# An antibody Fv against a HAD family hydrolase: a walk along the interface

The target was a HAD family hydrolase from Chloroflexota, and the binder was an antibody Fv, one heavy-chain and one light-chain variable domain. Every structure and every verdict on binding here came from computation; nothing was tested at the bench, so whether any of these designs truly binds is unknown. Residues are numbered sequentially along each chain shown.

Target: MIKNPRYPVVLFDWGDTVMYDDPTSTVPMVDWPSVRVVEGVADLLTYLKDSGRQMIIATSATVSDEDQVRAALRRAGIDSYFSKIYCFKNTGISKSEAYYRHILKDLNIPASDVLMVGDSFPRDVQAANMAGIYAVWFSEVSDETLKGKLYTTVHSMQELQALFKSWDKK

Starting design: VH: EVQLVQSGAEVKKPGASVKVSCEASGYTSTRRPINWVRQATGQGPEWMGWMRLDRDRAGYAQKFQGRVTLTGDTSISTAYMELSSLRSEDTAVYYCARLPSGKGPGGYYGNSLWGRGTLVTVSS VL: DIVMTQSPSILSASVGDRVTITCRASQTIDYDLAWYQQKPAEAPKLLIYKASTLESGVPSRFSGSGSGTEFTLTISSLQPDDFGIYYCQQYYKYPWNFGQGTKVEIK

Computed backbone of the complex, before any changes:
Amino acid sequence: MIKNPRYPVVLFDWGDTVMYDDPTSTVPMVDWPSVRVVEGVADLLTYLKDSGRQMIIATSATVSDEDQVRAALRRAGIDSYFSKIYCFKNTGISKSEAYYRHILKDLNIPASDVLMVGDSFPRDVQAANMAGIYAVWFSEVSDETLKGKLYTTVHSMQELQALFKSWDKK
Amino acid sequence: EVQLVQSGAEVKKPGASVKVSCEASGYTSTRRPINWVRQATGQGPEWMGWMRLDRDRAGYAQKFQGRVTLTGDTSISTAYMELSSLRSEDTAVYYCARLPSGKGPGGYYGNSLWGRGTLVTVSS
Amino acid sequence: DIVMTQSPSILSASVGDRVTITCRASQTIDYDLAWYQQKPAEAPKLLIYKASTLESGVPSRFSGSGSGTEFTLTISSLQPDDFGIYYCQQYYKYPWNFGQGTKVEIK
């Protein structure tokens, strides 16, 4: 366990960040023939758990409710890593500055304690940054390497794990 | 220079199948989705589905579910679209394309790139 | 499915005219809208993405505006090379539907 880890609370987008999505589907992911975890996510979640960090799903999913998201995570064997799930159906808010401010208020923590990981730059990076939350743009499908005041880019979960390890060495 | 090179025109009879290929020439990530779009004469383009070669995953417009199969071969950077049970109304130009995405900075996720199209004619 | 409706279907204009094409979505698509130009026997060519951002190499006489459900493509001074068919396309939610097109023709 790491004492006073940087970003003790980590928000994860669900689709195409933790589990591979099919946005053409109108069926909740839990009811698909199979579900797939993004490569390297399981090892990252183990590392973050061992570091004493809290991990939370922050999704804009509208087809799946909270119970269905958790059931999909359970099918993949990664349910127990996530202490909370925020989605459109339990917040009433689409991903925006207001969405992330709602999460901060609900958790009663400062934005400086939170990091958001997601694959959508506008929804997971820009919106989180507007609420003061540091973000990691997870871009498995592009070679772009962008860095800003409140964000950086990774192209794999192994690279993200290396980033957390580098912060934890201090 | 990246290009999408499609297979040549096809003439088919009703009830047959057609398989159109789309090779990405030059360097491109097989992680980038390839979209399939068709266009009948005098009509607007019609989105058919997407394929991500590196994960062997595809998604389909509901209209084509059950008749279209999208596949690929990462070793030759080639995507395939197969349409079965052809009818005369399937006569169209079929395009493979990389389209804008809402996931990248400024809402742009990779450059737009279109193949030149493959004419498929279905007639008795 | 999100339905994209363009107007007008046909637009007759002269070189130098300011032309405006409208695209309406059946539900909000935020800013996830692209505009394409298509010439006979060619694939569509991207002009604008994210409702208002010009693609590299596209002349500045093209501009886009709008958000949510209402979008506009404007050509400030029509040139001979601009005659053709224009399509809008949403990429907010699959299927990524196109509009039915607006033909811009001379005269």

## The site

The binder faced a patch built mostly from target loops. One stretch ran from Y20 to T24, with R36 and E39 nearby. Another ran from E140 to E144. Between them lay the acids D16 and D119, the short helical segment F121 to R123, and a greasy area around W137 and L146. The site was therefore rich in acids, with a few nonpolar footholds.

In the starting model, heavy-chain arginines R31, R52 and R55 met the acids E39 and E140, while heavy-chain K103 formed salt bridges with D16 and D119. Heavy-chain P105 and Y109 lay against W137. The light chain contributed less: D32 paired with target R123, and Y94 sat on P23 and T24.

Each variant below was compared with the parent, meaning the best design so far.

## The Y20 to T24 loop and the middle of CDR-H3

The first variant carried heavy-chain R57→K in CDR-H2 and light-chain Y94→K in CDR-L3. It was expected to be a much weaker binder, so the parent stayed. R57 had lain on target Y20 and R36, despite the like charge of R36, and Y94 had covered P23 and T24. The model could not place either lysine with confidence. A charged lysine probably suited P23 less well than tyrosine did, but the two replacements could not be separated.

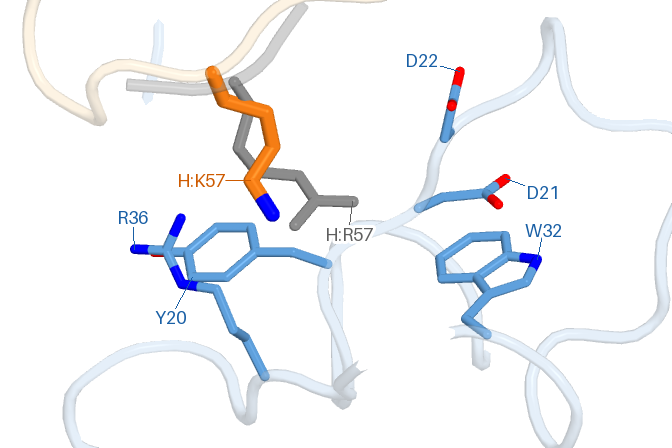
Heavy-chain R57→K laid onto the earlier design's pose, with the old side chain gray, the new one orange, and target residues including Y20, D21 and R36 blue. Throughout, dashed lines are the polar contacts of just the one model drawn; a bond that most other predictions lack is treated as absent in the text.

Next came heavy-chain G102→K, in CDR-H3, with light-chain Y31→D, in CDR-L1. Together they were predicted to impair binding, and the parent was kept. G102 had made only slight contact with target S120, P122 and R123, and Y31 had no lasting contact. Neither new side chain settled into a reliable position. Lysine may have brought unwelcome positive charge towards R123, though the pairing leaves that open.

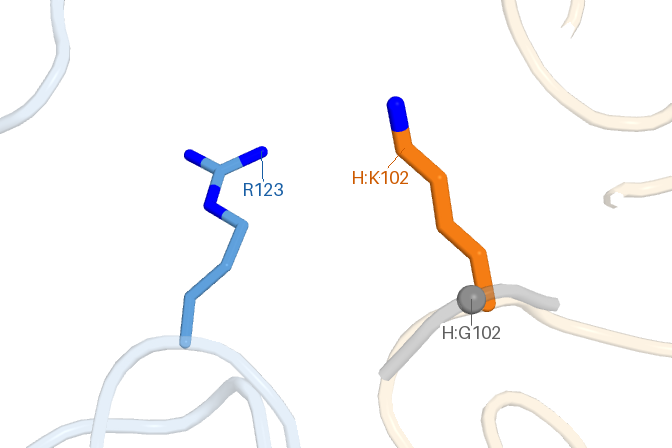
Heavy-chain G102→K beside target R123.

Two positions along the same loop, heavy-chain G104→L was tried alone. This variant outperformed the parent in silico and became the new parent. The glycine had only grazed target F121, P122 and W137, whereas the leucine rested firmly against W137. Heavy-chain Y109 gave up its packing on V141 in the process. The likely reason for the gain is that leucine offered W137 a nonpolar surface that glycine lacks.

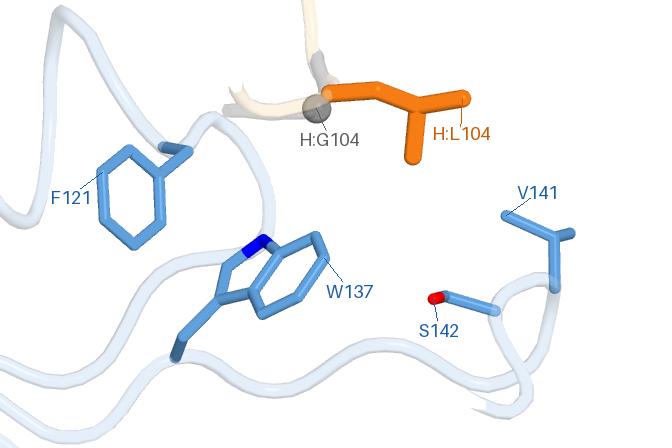
Heavy-chain G104→L, with target F121, W137, V141 and S142.

## The E140 to D143 loop and the W137 patch

The following variant joined heavy-chain R31→M, in CDR-H1, to heavy-chain G59→L, in CDR-H2. Computed binding went down sharply, and the parent was retained. In the parent, R31's side chain hydrogen-bonded to the backbone of E140, lay against E140 and V141, and formed a salt bridge with D143. G59 merely brushed D22 and T24. No dependable placement emerged for either replacement. Methionine carries no charge to offer D143, which may have contributed, but the leucine at 59 is an equally open suspect.

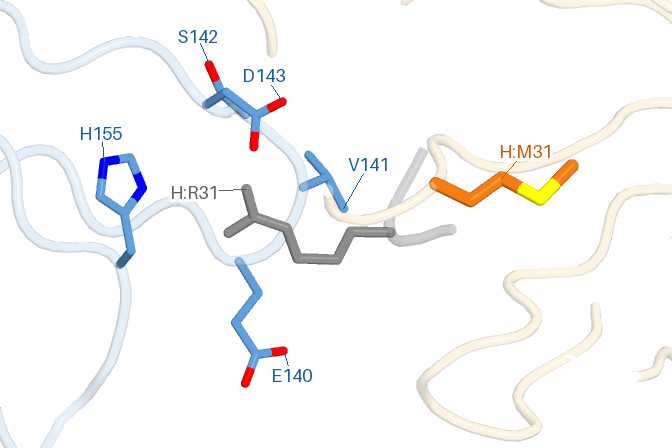
Heavy-chain R31→M laid onto the earlier design's pose, near target E140, V141, S142 and D143.

Heavy-chain R52→N and Y109→A were then made together. Computed binding was about unchanged, and the parent stayed. R52 had packed on E140 and V141 and paired with E140; asparagine only skimmed both. Y109 had made light contact with V141, D143 and E144, and alanine made none that lasted. Elsewhere, heavy-chain R55 lost its hydrogen bond to Y20, and R31 lost its bond to the E140 backbone. Heavy-chain S29 gained a hydrogen bond to D143, and R31 gained packing on S142 and D143. These new contacts may have offset the losses.

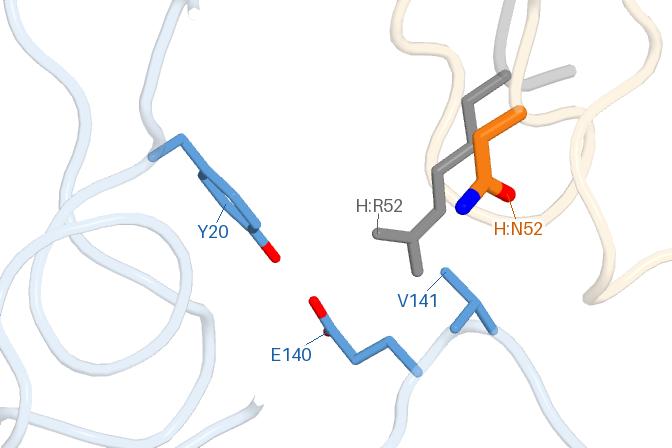
Heavy-chain R52→N, with target Y20, E140 and V141.

Heavy-chain R32→Q, a single replacement in CDR-H1, left predicted binding roughly where it was and was not carried forward. Arginine and glutamine alike touched V141 only lightly. With so little contact to lose, the loss of a positive charge here seems to have mattered little.

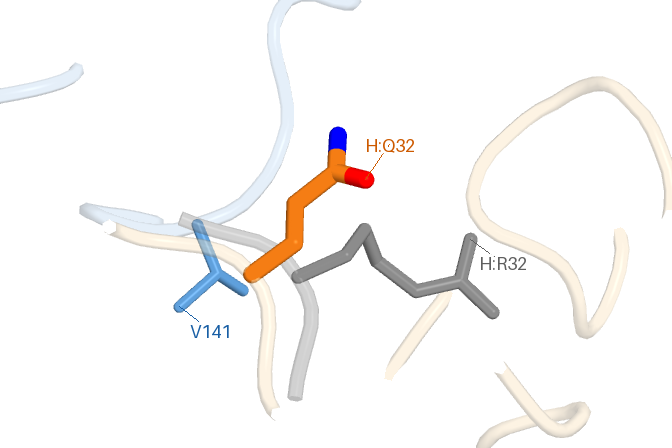
Heavy-chain R32→Q beside target V141.

Heavy-chain G102→D and P105→I changed two positions in CDR-H3 at once. The pair was expected to hurt binding badly, and the parent was kept. G102 still had just its faint contact with S120, P122 and R123, while P105 packed on F121, W137 and L146. The model gave no trustworthy position for either new side chain. Isoleucine is nonpolar, like proline, so polarity does not explain the drop, and the two replacements cannot be told apart.

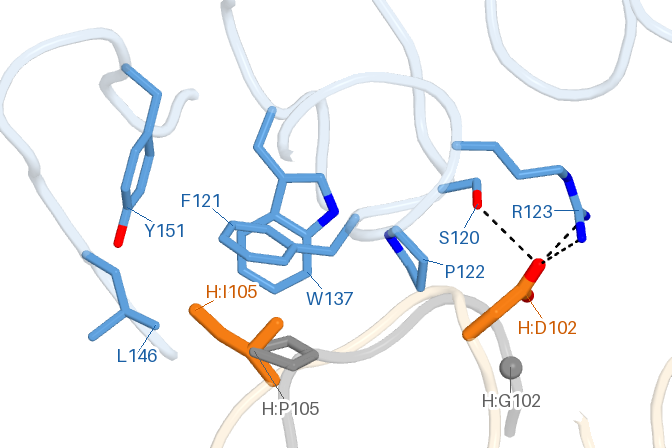
Heavy-chain P105→I and G102→D, with target residues including F121, R123, W137 and L146.

Heavy-chain R32→Q returned, this time with R52→M. The outcome was again a near tie in silico, and neither replacement was carried forward. Q32 grazed V141 as before. M52 kept packing on V141 but lost both the packing and the salt bridge that R52 had made with E140. R31 also lost its packing on E140, and R55 its packing on E39. Methionine's nonpolar contact with V141 may have made up for some of this.

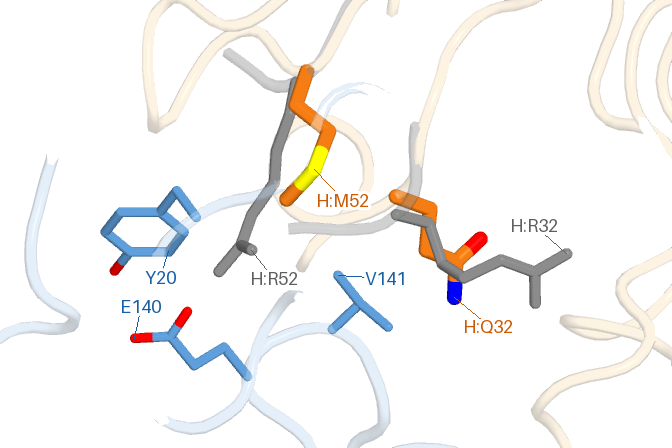
Heavy-chain R52→M and R32→Q, with target Y20, E140 and V141.

## CDR-H1 position 33 and the D22 to T24 loop

Heavy-chain P33→Y was tested by itself. This variant underperformed the parent by a wide margin in silico and was set aside. Both proline and tyrosine packed on V141, and the one listed loss was R31's hydrogen bond to the E140 backbone. That same bond had vanished in the R52→N and Y109→A variant without a predicted penalty, so the contacts do not account for so large a fall.

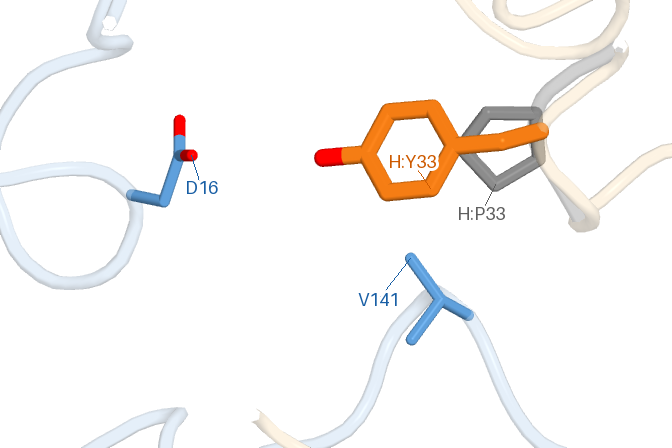
Heavy-chain P33→Y, with target D16 and V141.

Heavy-chain G59→Y, also alone, was expected to be a far weaker binder, and the parent stayed. Glycine had barely met D22 and T24, and the tyrosine could not be placed reliably. Size is the likeliest problem: a bulky ring replaced a residue with no side chain beyond hydrogen. The earlier failure of the pair containing G59→L fits that reading without proving it.

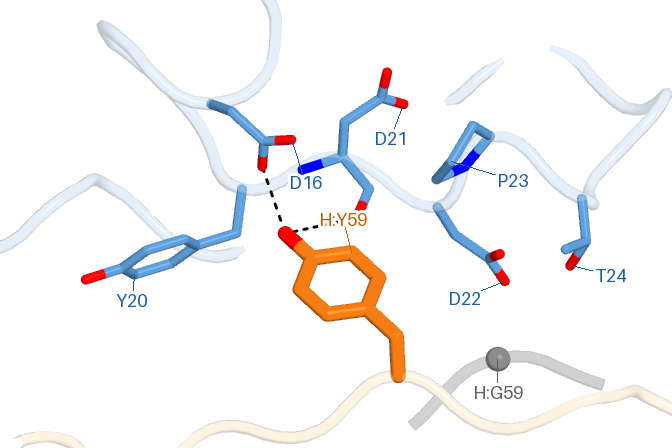
Heavy-chain G59→Y, with target residues including Y20, D22, P23 and T24.

Heavy-chain R32→Y was next combined with light-chain Y94→V. Predicted binding held about level, and the parent was unchanged. Y32 made no lasting contact in place of arginine's light touch on V141. V94 still packed on P23 and T24, as tyrosine had. Heavy-chain W50 gained packing on P23, while light-chain D32 lost its salt bridge with R123. Valine is nonpolar, which probably let it keep its hold on P23.

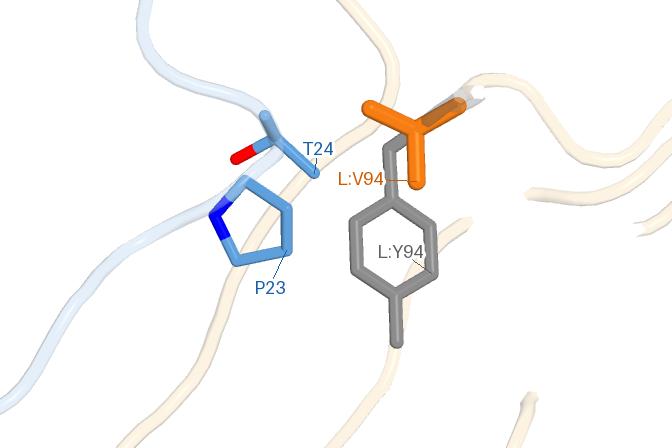
Light-chain Y94→V, with target P23 and T24.

Heavy-chain P33→Y came back, now accompanied by G102→P. The pair was predicted to improve binding, and both replacements entered the new parent. Y33 packed on V141, as P33 had, and P102 kept a faint contact with S120 and P122 but not with R123. Heavy-chain R32 gained a salt bridge with D143, and light-chain D32 lost its own with R123. Because P33→Y alone had fared so poorly, its effect evidently depended on its partner. G102→P was never tried alone, and the contacts do not show how the two cooperated.

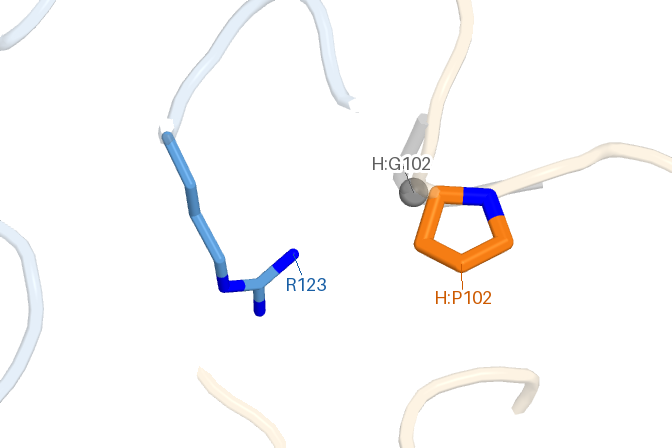
Heavy-chain G102→P, with target R123.

## The acids D16 and D119, and the Y20 to E39 face

Heavy-chain K103→D reversed a charge at the centre of CDR-H3. It was expected to hurt, and the parent was kept. K103 had paired with D16 and D119, packed on D119 and S120, and shared a backbone-to-backbone hydrogen bond with F121. Aspartate kept the F121 bond and the S120 packing and gained a salt bridge with R123, but it sat near D119 with the same charge. Repulsion between acids is the probable cause.

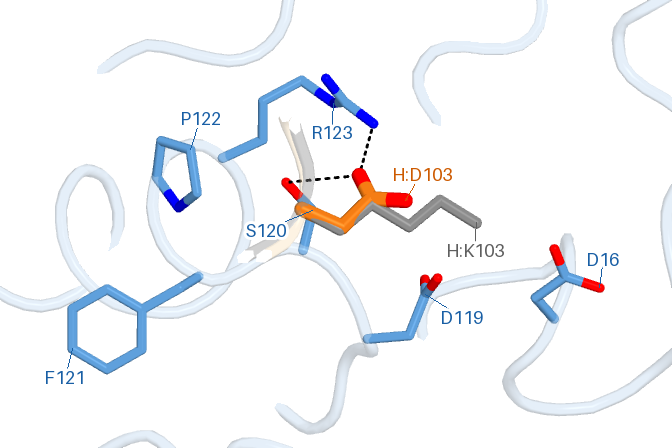
Heavy-chain K103→D, with target residues including D16, D119, F121 and R123.

Heavy-chain R32→Q and S101→D formed the next variant. Computed binding went up, and both replacements were carried into a new parent. Yet the contacts pointed the other way: Q32 gave up R32's salt bridge with D143 for a light touch on V141, S101 and D101 alike had no steady target contact, and R55 lost its packing on E39. The gain is therefore unexplained. R32→Q alone had been neutral in an earlier parent, but neither replacement was isolated in this one.

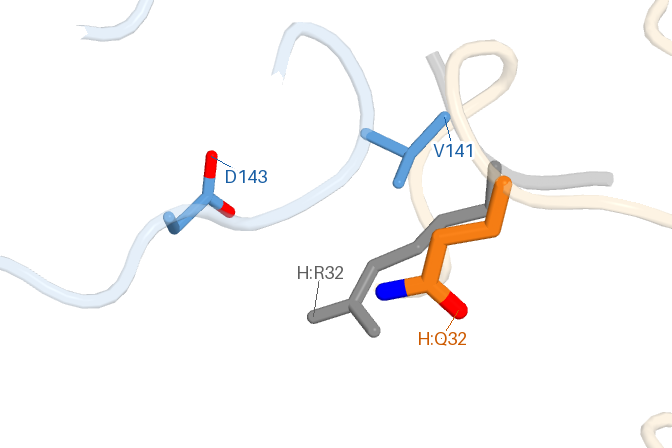
Heavy-chain R32→Q, with target V141 and D143.

Heavy-chain K103→R swapped one positive side chain for another. The variant was expected to bind about as well as the parent, which stayed in place. Arginine kept every contact lysine had made with D16, D119, S120 and F121, and R55 regained packing on E39. Preserved charge is the simplest explanation for the tie.

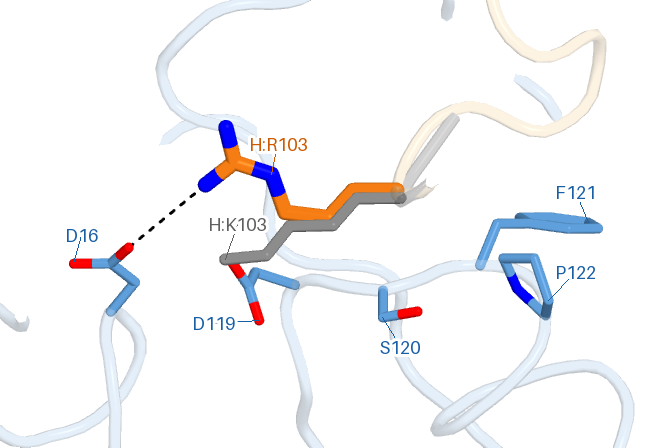
Heavy-chain K103→R, with target residues including D16, D119, S120 and F121.

Light-chain Y94→F removed only a hydroxyl group. Even so, the variant was expected to be a weaker binder, and the parent was kept. Phenylalanine still packed on P23 and T24, so the listed contacts offer no reason. The missing hydroxyl is a tempting one, but valine lacks it too, and the pair containing Y94→V had held level.

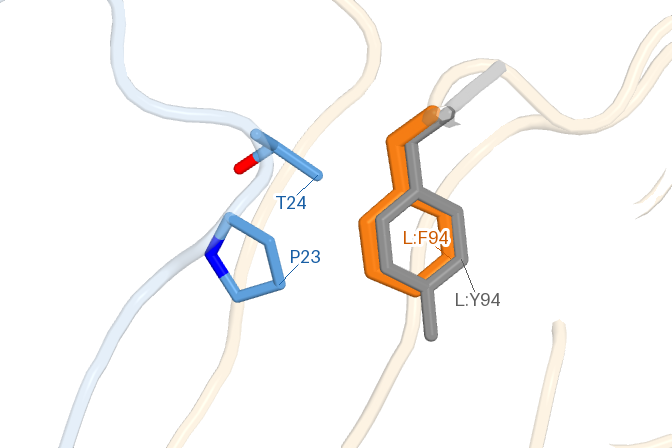
Light-chain Y94→F, with target P23 and T24.

Heavy-chain R55→A was paired with P102→S. Computed binding fell steeply, and the parent remained. R55 had hydrogen-bonded to Y20 and packed on it, formed salt bridges with E39 and E140, and made a backbone hydrogen bond to R36. A55 kept none of these. S102 retained a slight contact with P122 alone. Salt bridges from R31 to D143 and packing by W50 on D22 and R52 on E140 also disappeared, while heavy-chain D56 gained a salt bridge with R36. Losing R55's charge is a plausible main cause, though P102→S was not separated from it.

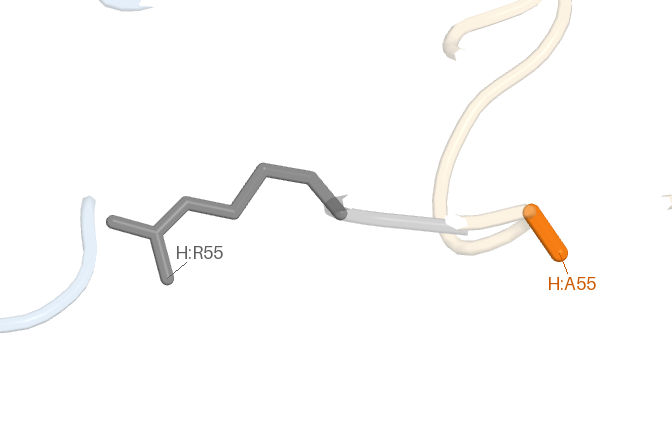
Heavy-chain R55→A, with the old binder laid onto the new pose; no target residue was close enough to be drawn.

## The design that came out ahead

The overall best was the parent carrying heavy-chain R32→Q, P33→Y, S101→D, G102→P and G104→L. It was predicted to bind far more strongly than the starting design, and its modelled interface was confident.

Final design: VH: EVQLVQSGAEVKKPGASVKVSCEASGYTSTRQYINWVRQATGQGPEWMGWMRLDRDRAGYAQKFQGRVTLTGDTSISTAYMELSSLRSEDTAVYYCARLPDPKLPGGYYGNSLWGRGTLVTVSS VL: DIVMTQSPSILSASVGDRVTITCRASQTIDYDLAWYQQKPAEAPKLLIYKASTLESGVPSRFSGSGSGTEFTLTISSLQPDDFGIYYCQQYYKYPWNFGQGTKVEIK

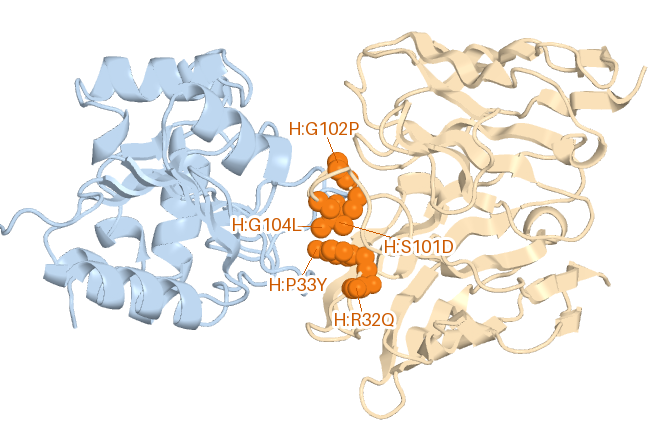
The whole final complex, with the target pale blue, the binder pale orange, and the side chains that differ from the start shown as orange spheres.

## What this target wants from a binder

The predictions favored positive charge facing the target's acids. The clearest case was heavy-chain 103, where lysine and arginine tied and aspartate lost, so an acid is best avoided there. Heavy-chain R55 and R31 appeared to play similar roles towards E39, E140 and D143, but each was replaced only alongside another residue. Not every arginine looked essential: replacing R52 in two paired variants left the prediction level.

They also favored a nonpolar side chain at heavy-chain 104, where leucine met W137, and this was a clean single replacement. P105 served the same greasy patch, but its one test was shared with G102→D. Heavy-chain 59 appeared to need to stay small beside D22 and T24.

Light-chain 94 is best left as tyrosine over P23 and T24, although the results for valine and phenylalanine do not yet fit one simple rule. Finally, heavy-chain Y33 was favored only together with P102, a reminder that a replacement should be judged in the design that will carry it.